The target was a bacterial protein annotated as an S23 ribosomal protein. Its binding site was a largely helical surface bordered by loops.

Target sequence: MVMRKHQQLRVWQEAMDLVVSIYTMTSTFPSTERFGLASQMQRAAVSVPSNIAEGAARGSKPDFLRFLHIARGSLSELETQCQIAQRLGYTADISTLEIAINSVFSQLGGLIKHLKASL

The starting design was a 66-residue minibinder: NPPEKHELSPEAKAALRRSFRRTRRRSGGDPKIMAAMRKQLEQIARVDPTIRPENYLEEAADALDQ

Modelled complex:
Amino acid sequence: MVMRKHQQLRVWQEAMDLVVSIYTMTSTFPSTERFGLASQMQRAAVSVPSNIAEGAARGSKPDFLRFLHIARGSLSELETQCQIAQRLGYTADISTLEIAINSVFSQLGGLIKHLKASL
Amino acid sequence: NPPEKHELSPEAKAALRRSFRRTRRRSGGDPKIMAAMRKQLEQIARVDPTIRPENYLEEAADALDQ
């Protein structure tokens, strides 16, 4: 089976695992949030690996960079939503998620810096 | 009222194990982070009773035993 370029990226692999973590976390939220905060967090989480994959499939570094910036924006939105969930009492402690999110932030930043240096 | 119960797929469980292992390694086994992982696993276990937090915490620590 042929692996796509993005499937070999550690940042994409970690972003995919982060999606599972978010779906698992949001499944414990009150049912009144199913179409509210839970849905918004799931959408933001899915956007991260989706934009990495779309950028990797593009034929130019400027296009790849554009999608990596979108992914980083979605990750920032997700982090804010995790903090909101903690403040609302839907989850007791997001320190584990923050470490995972910060790792993805760091890898996105490194990839963005690498691509910019090669333009 | 408690959340509806449902069992995570084997793939979802594997993803959680990878995530917790990475978190432990990156935090250097910080006791506050380990406690946060346990709290998260206990919350998940209320939804999926087949989750035993000890199994996930032990996998996060396995690299230190080598």

The site included an acidic patch (E14, D17), a stretch of small side chains (V20, S21, T24, S27, T28) and a region extending from Y90 and D93 through T96 and I99 to S103. The binder met it mainly with helices 1 and 2. All structures and outcomes here came from a prediction model, and none was measured in an assay. Each round made a swap in the template, the best design so far, and the swap was kept only if it came out ahead.

## Round 1: L8F

L8F, in the binder's N-terminal loop, came out ahead of the starting design in the prediction. Leucine had only grazed target T24, whereas phenylalanine lay against both T24 and S27, probably because its broad ring could cover more of these small side chains. Elsewhere, binder R18 settled against target D17 and binder I44 eased away from T24. The swap joined the template.

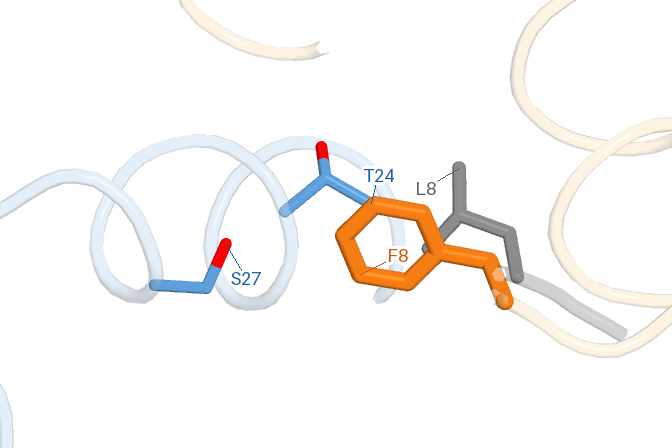
L8F beside target T24 and S27, with the old side chain in gray, the new one in orange and target residues in blue. Only one of the repeated predictions is pictured each time, with dashes for its possible hydrogen bonds; the discussion ignores those that don't recur across predictions.

## Round 2: Q43W

Q43W, in helix 2, scored below the template. Glutamine had rested against target T28, and tryptophan kept that contact while also reaching Y90, T91 and A92. The added contacts did not explain the decline. One possibility is that this spot suits a slim amide, which had hydrogen bonded to T28 and the Y90 backbone in the starting model.

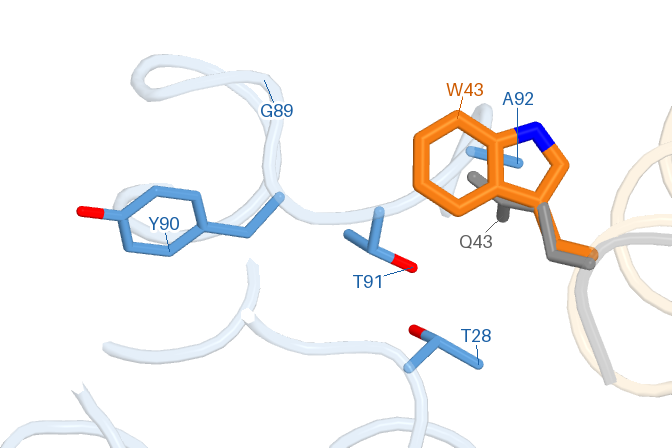
Q43W with target T28 and the segment from G89 to A92.

## Round 3: M37S

With M37S in helix 2, the design was far less likely to bind, by the model. Methionine had leaned on target T96, but the serine variant could not be placed reliably on the target. Serine is shorter, more polar and less favorable in a helix, and this round alone could not separate those effects.

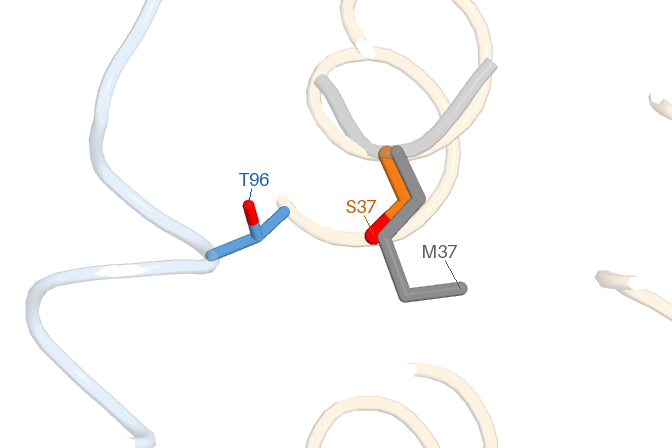
M37S overlaid on the template's pose, next to target T96.

## Round 4: K39A

K39A, also in helix 2, scored above the template. Lysine had made no consistent contact with the target, and alanine only brushed target A92, while binder R18 lost its close fit against target D17. The contacts gave no clear reason for the gain, although alanine may have steadied the helix or removed an unhelpful charge. The template now carried L8F+K39A.

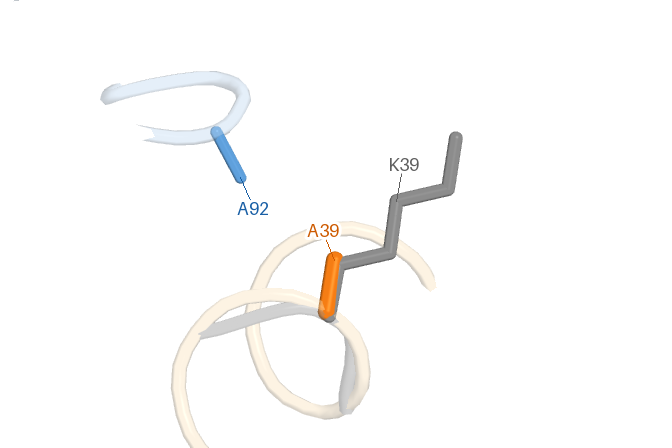
K39A near target A92.

## Round 5: R18N

R18N, in helix 1, fell far behind in the prediction. Arginine had formed a salt bridge with target D17, which asparagine scarcely reached, and binder P3 also lost contact with target S27. A short, neutral amide probably lacked both the length and the charge to pair with the aspartate.

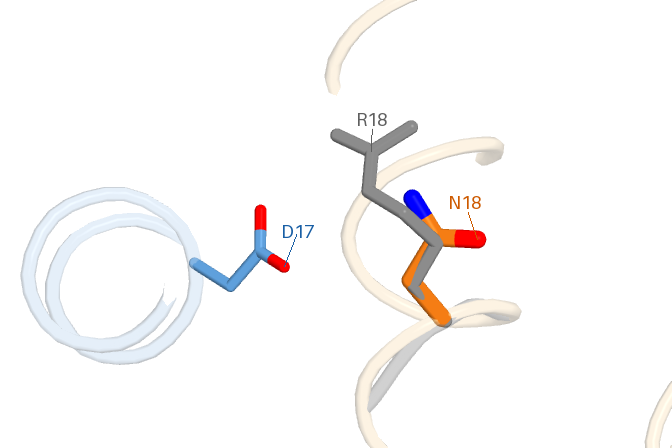
R18N and target D17.

## Round 6: R22K

R22K, a turn further along helix 1, was expected to hurt binding severely. Arginine had lain across target E14 and D17, forming a salt bridge with the latter, and the model found no dependable arrangement for the lysine variant. Because the positive charge was retained, the result suggested a need for arginine's flat guanidinium group, which can donate hydrogen bonds in several directions.

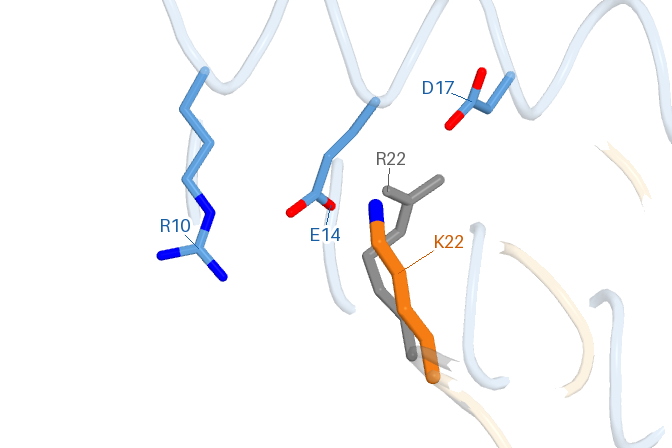
R22K among target R10, E14 and D17.

## Round 7: L16I

The helix 1 swap L16I scored far below the template. Leucine had sat against target T24, whereas with isoleucine the binder's placement became uncertain. The two side chains match in size and are both hydrophobic, so shape was the likely cause. Isoleucine branches next to the backbone, which changes how it fits in a helix and against a partner.

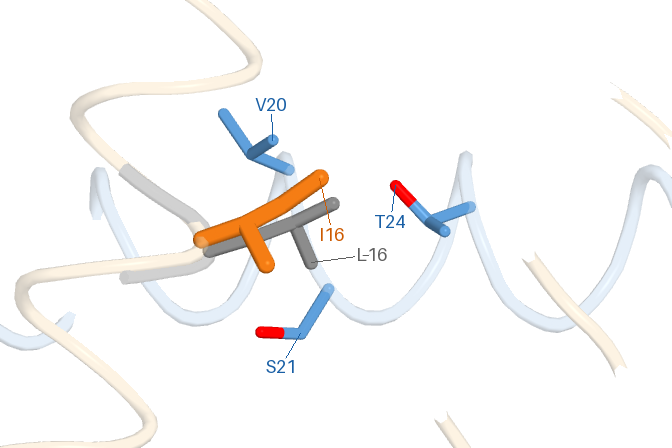
L16I with target V20, S21 and T24.

## Round 8: R22L

R22L left the design much less likely to bind, by the model. Leucine retained only a glancing contact with target E14 and none of arginine's interactions with D17. Binder V47 also came away from target S27. A shorter hydrocarbon side chain cannot pair with carboxylates, which plausibly made it a poor match for the acidic patch.

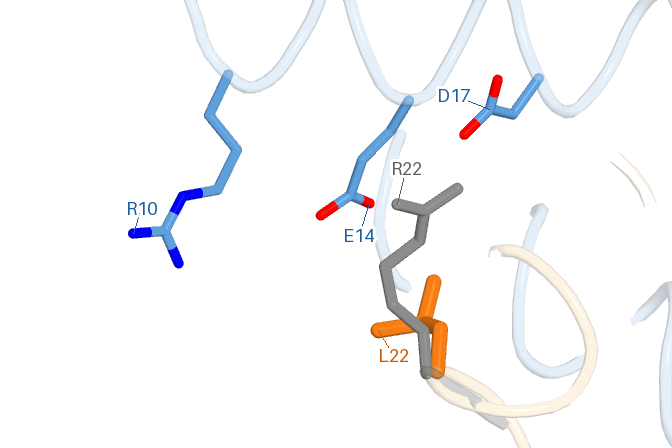
R22L beside target R10, E14 and D17.

## Round 9: R22H

R22H came out far behind the template. Arginine's contacts with target E14 and D17 gave way to a complex too uncertain to interpret. Histidine can form hydrogen bonds, but it is short and mostly uncharged at neutral pH. Together with lysine and leucine, it suggested that this position needed arginine's combination of reach, charge and geometry.

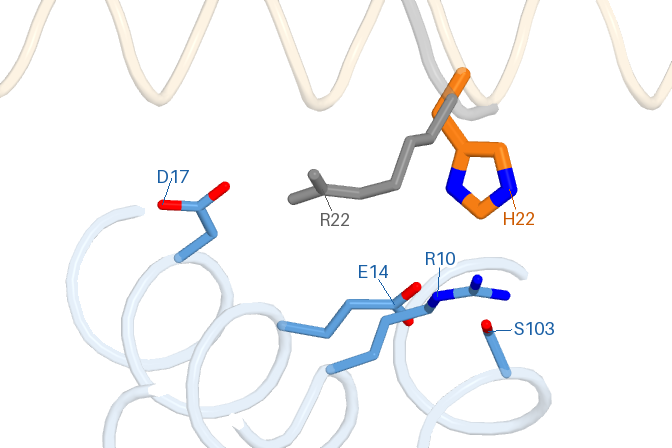
R22H with target R10, E14, D17 and S103.

## Round 10: A12E

A12E, in helix 1, was predicted to hurt substantially. Alanine had just reached target V20, and glutamate made fuller contact with it. Binder I44 moved back against target T24, while binder P3 lost target S27. The closer approach put a carboxylate against a hydrophobic valine, where the cost of shedding water may have outweighed any benefit.

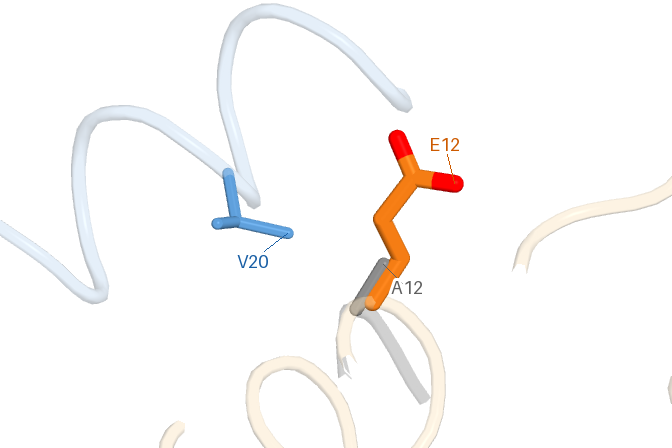
A12E next to target V20.

## Round 11: A12F

A12F also scored far below the template. Alanine's light contact with target V20 had no clear counterpart in the variant, which the model could not position with confidence. Since a charged and a hydrophobic replacement both fared badly, limited room was the simplest shared explanation.

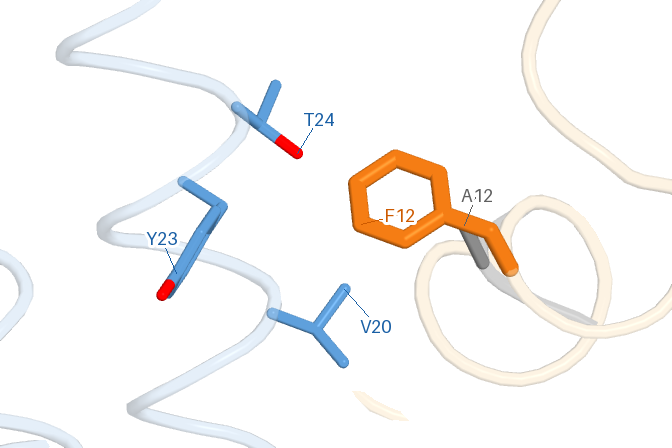
A12F with target V20, Y23 and T24.

## Round 12: I44Q

I44Q, in helix 2, put the design far behind in the prediction. Isoleucine had skimmed target T24 and T28, whereas glutamine formed a hydrogen bond to T24. Binder P3 lost its contact with target S27. The new bond apparently did not compensate for removing a hydrophobic side chain, which may also have supported the binder's own fold.

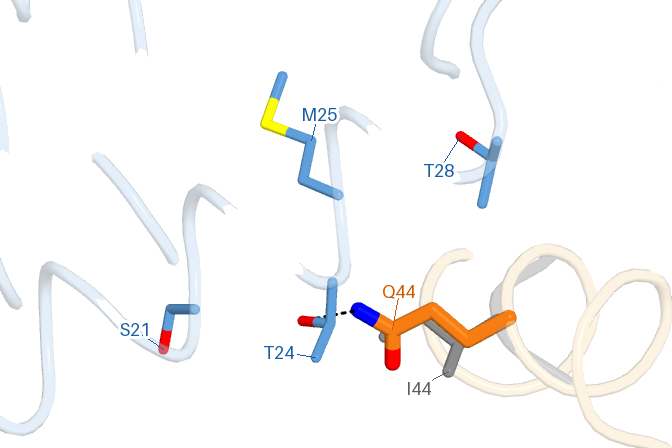
I44Q among target S21, T24, M25 and T28.

## Round 13: R26E

The charge reversal R26E, in helix 1, made binding far less likely, by the model. Although close to the like charge of target R10, arginine had formed a salt bridge with E14, lain against I99 and hydrogen bonded to S103. Glutamate kept only the I99 contact and was probably repelled by E14.

Binder R22 shifted to take over target E14, I99 and S103, but gave up D17, and binder I33 lost I99. It appeared that one arginine could not do the work of both.

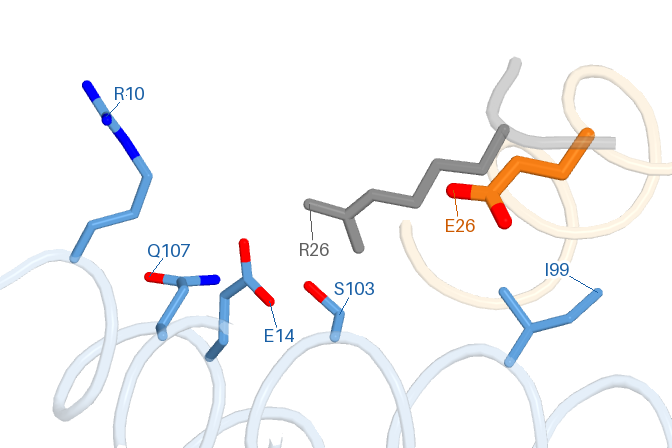
R26E with target R10, E14, I99, S103 and Q107.

## Round 14: M37A

M37A came out ahead in the prediction. Methionine's contact with target T96 dwindled to a faint one with alanine. Meanwhile, binder A15 closed on target D17 and binder I44 on target T24, although binder T23 lost target I99.

The smaller side chain may have let the helices seat differently. Loss of bulk was therefore an unlikely explanation for M37S, tested on an earlier template, and serine's polarity or weaker helix preference seemed more plausible. The template became L8F+M37A+K39A.

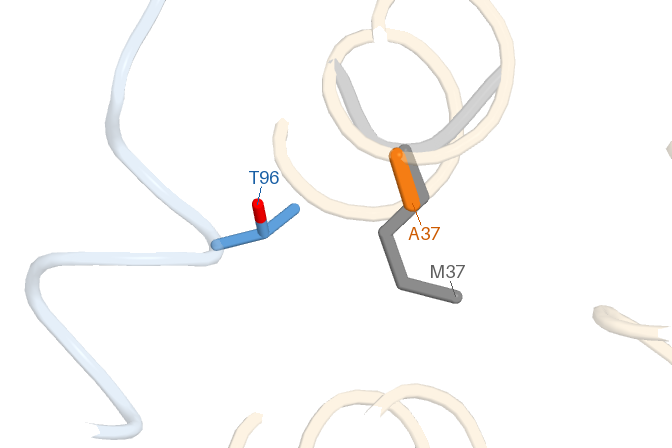
M37A beside target T96.

## Round 15: L16N

L16N scored far below the updated template. Leucine had still rested on target T24, but the asparagine variant yielded no trustworthy complex. Asparagine branches at the same point as leucine, yet is smaller, polar and a poorer helix former, any of which could have disturbed the fit.

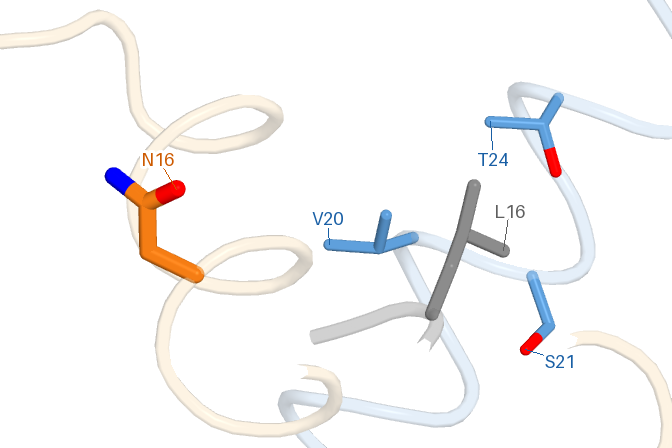
L16N superimposed on the template's pose, with target V20, S21 and T24.

## Round 16: L16S

L16S was likewise expected to hurt badly. It removed most of the side chain that had met target T24, and the binder's position was left unresolved. Taken with isoleucine and asparagine, serine pointed to a need for leucine's particular hydrophobic shape, perhaps along with its strong helix preference.

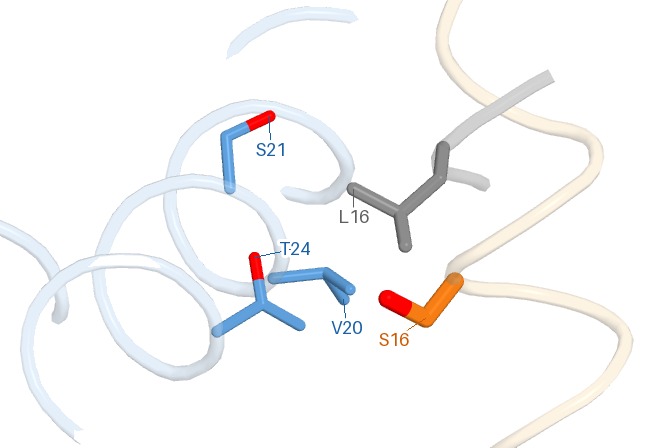
L16S placed on the template's pose, near target V20, S21 and T24.

## Round 17: R26S

With R26S, the design dropped far behind the template. Serine lost arginine's salt bridge to target E14 and hydrogen bond to S103, and hardly reached I99. Binder R22 also lost its salt bridge to target D17, and binder I33 its contact with I99.

A new hydrogen bond from binder S19 to target S21 and renewed contact between binder T23 and I99 did not make up the difference. Because serine is neutral, the result suggested that repulsion was not the only problem with R26E.

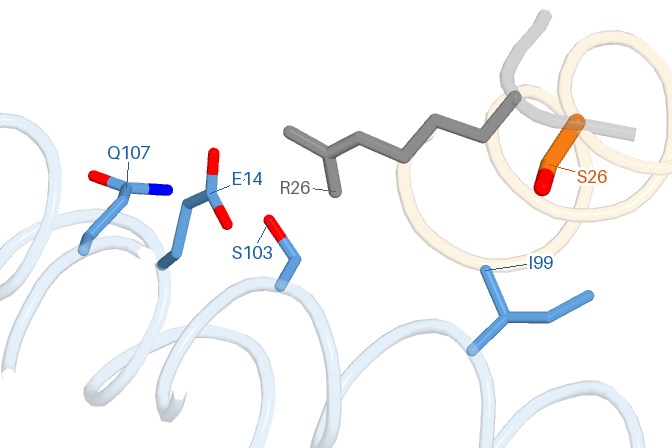
R26S with target E14, I99, S103 and Q107.

## Round 18: R22K

R22K, repeated on the template that now included M37A, again scored far below it. Arginine had engaged target E14 and D17 as before, and lysine once more gave no reliable binding arrangement. The preference for arginine over another positive side chain thus held in both backgrounds.

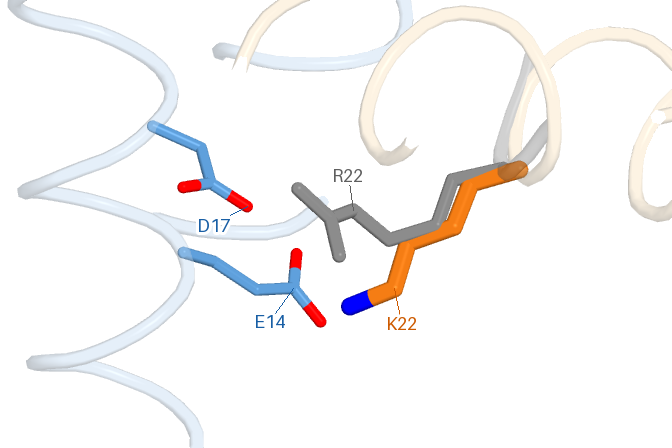
R22K overlaid on the template's pose, beside target E14 and D17.

## Round 19: F20D

F20D, in helix 1, was much less likely to bind than the template, by the model. Phenylalanine had made only marginal contact with target T96, yet the aspartate variant could not be placed with any certainty. So slight a contact did not explain the loss. The ring may have supported the binder's core, or the new charge may have been unfavorable near the target's acidic patch.

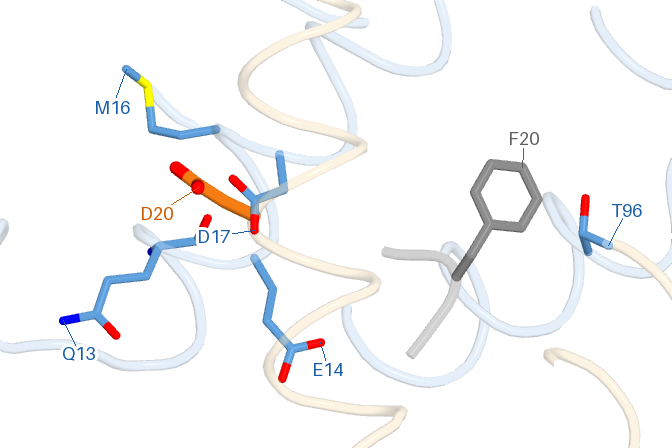
F20D laid onto the template's pose, with target Q13, E14, M16, D17 and T96.

## Final design

The best design overall carried L8F+M37A+K39A. It came out far ahead of the starting design, and its interface was predicted with confidence.

Final sequence: NPPEKHEFSPEAKAALRRSFRRTRRRSGGDPKIMAAARAQLEQIARVDPTIRPENYLEEAADALDQ

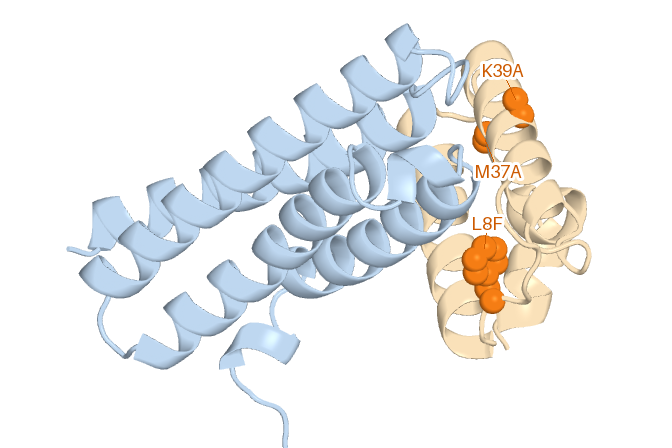
The final complex, with the target in pale blue, the binder in pale orange and the side chains changed by L8F+M37A+K39A as orange spheres.

## What the predictions favored

The predictions favored a row of arginines on helix 1 facing the target's acidic patch. Binder R18 and R22 paired with target D17, while binder R26 paired with E14 and also engaged I99 and S103. Every replacement tried at these positions was expected to hurt greatly, including lysine at position 22.

Around target V20 to T28, the model preferred nonpolar side chains of the right shape: phenylalanine at binder position 8, a small alanine at 12, leucine at 16 and isoleucine at 44. Binder P3, A15 and V47 also covered this stretch, and binder T23, I33, A36 and Q40 met the target between D93 and I99, but none of these was varied. On helix 2, alanine was favored at 37 and 39, as was glutamine at 43, where it hydrogen bonded to target T28 and the Y90 backbone.

The predictions argued against bulk at binder positions 12 and 43, isoleucine at 16, and polar or charged replacements at 16, 20, 37 and 44. Added contact did not reliably help, and side chains that scarcely met the target, such as binder A12 and F20, could still be costly to replace.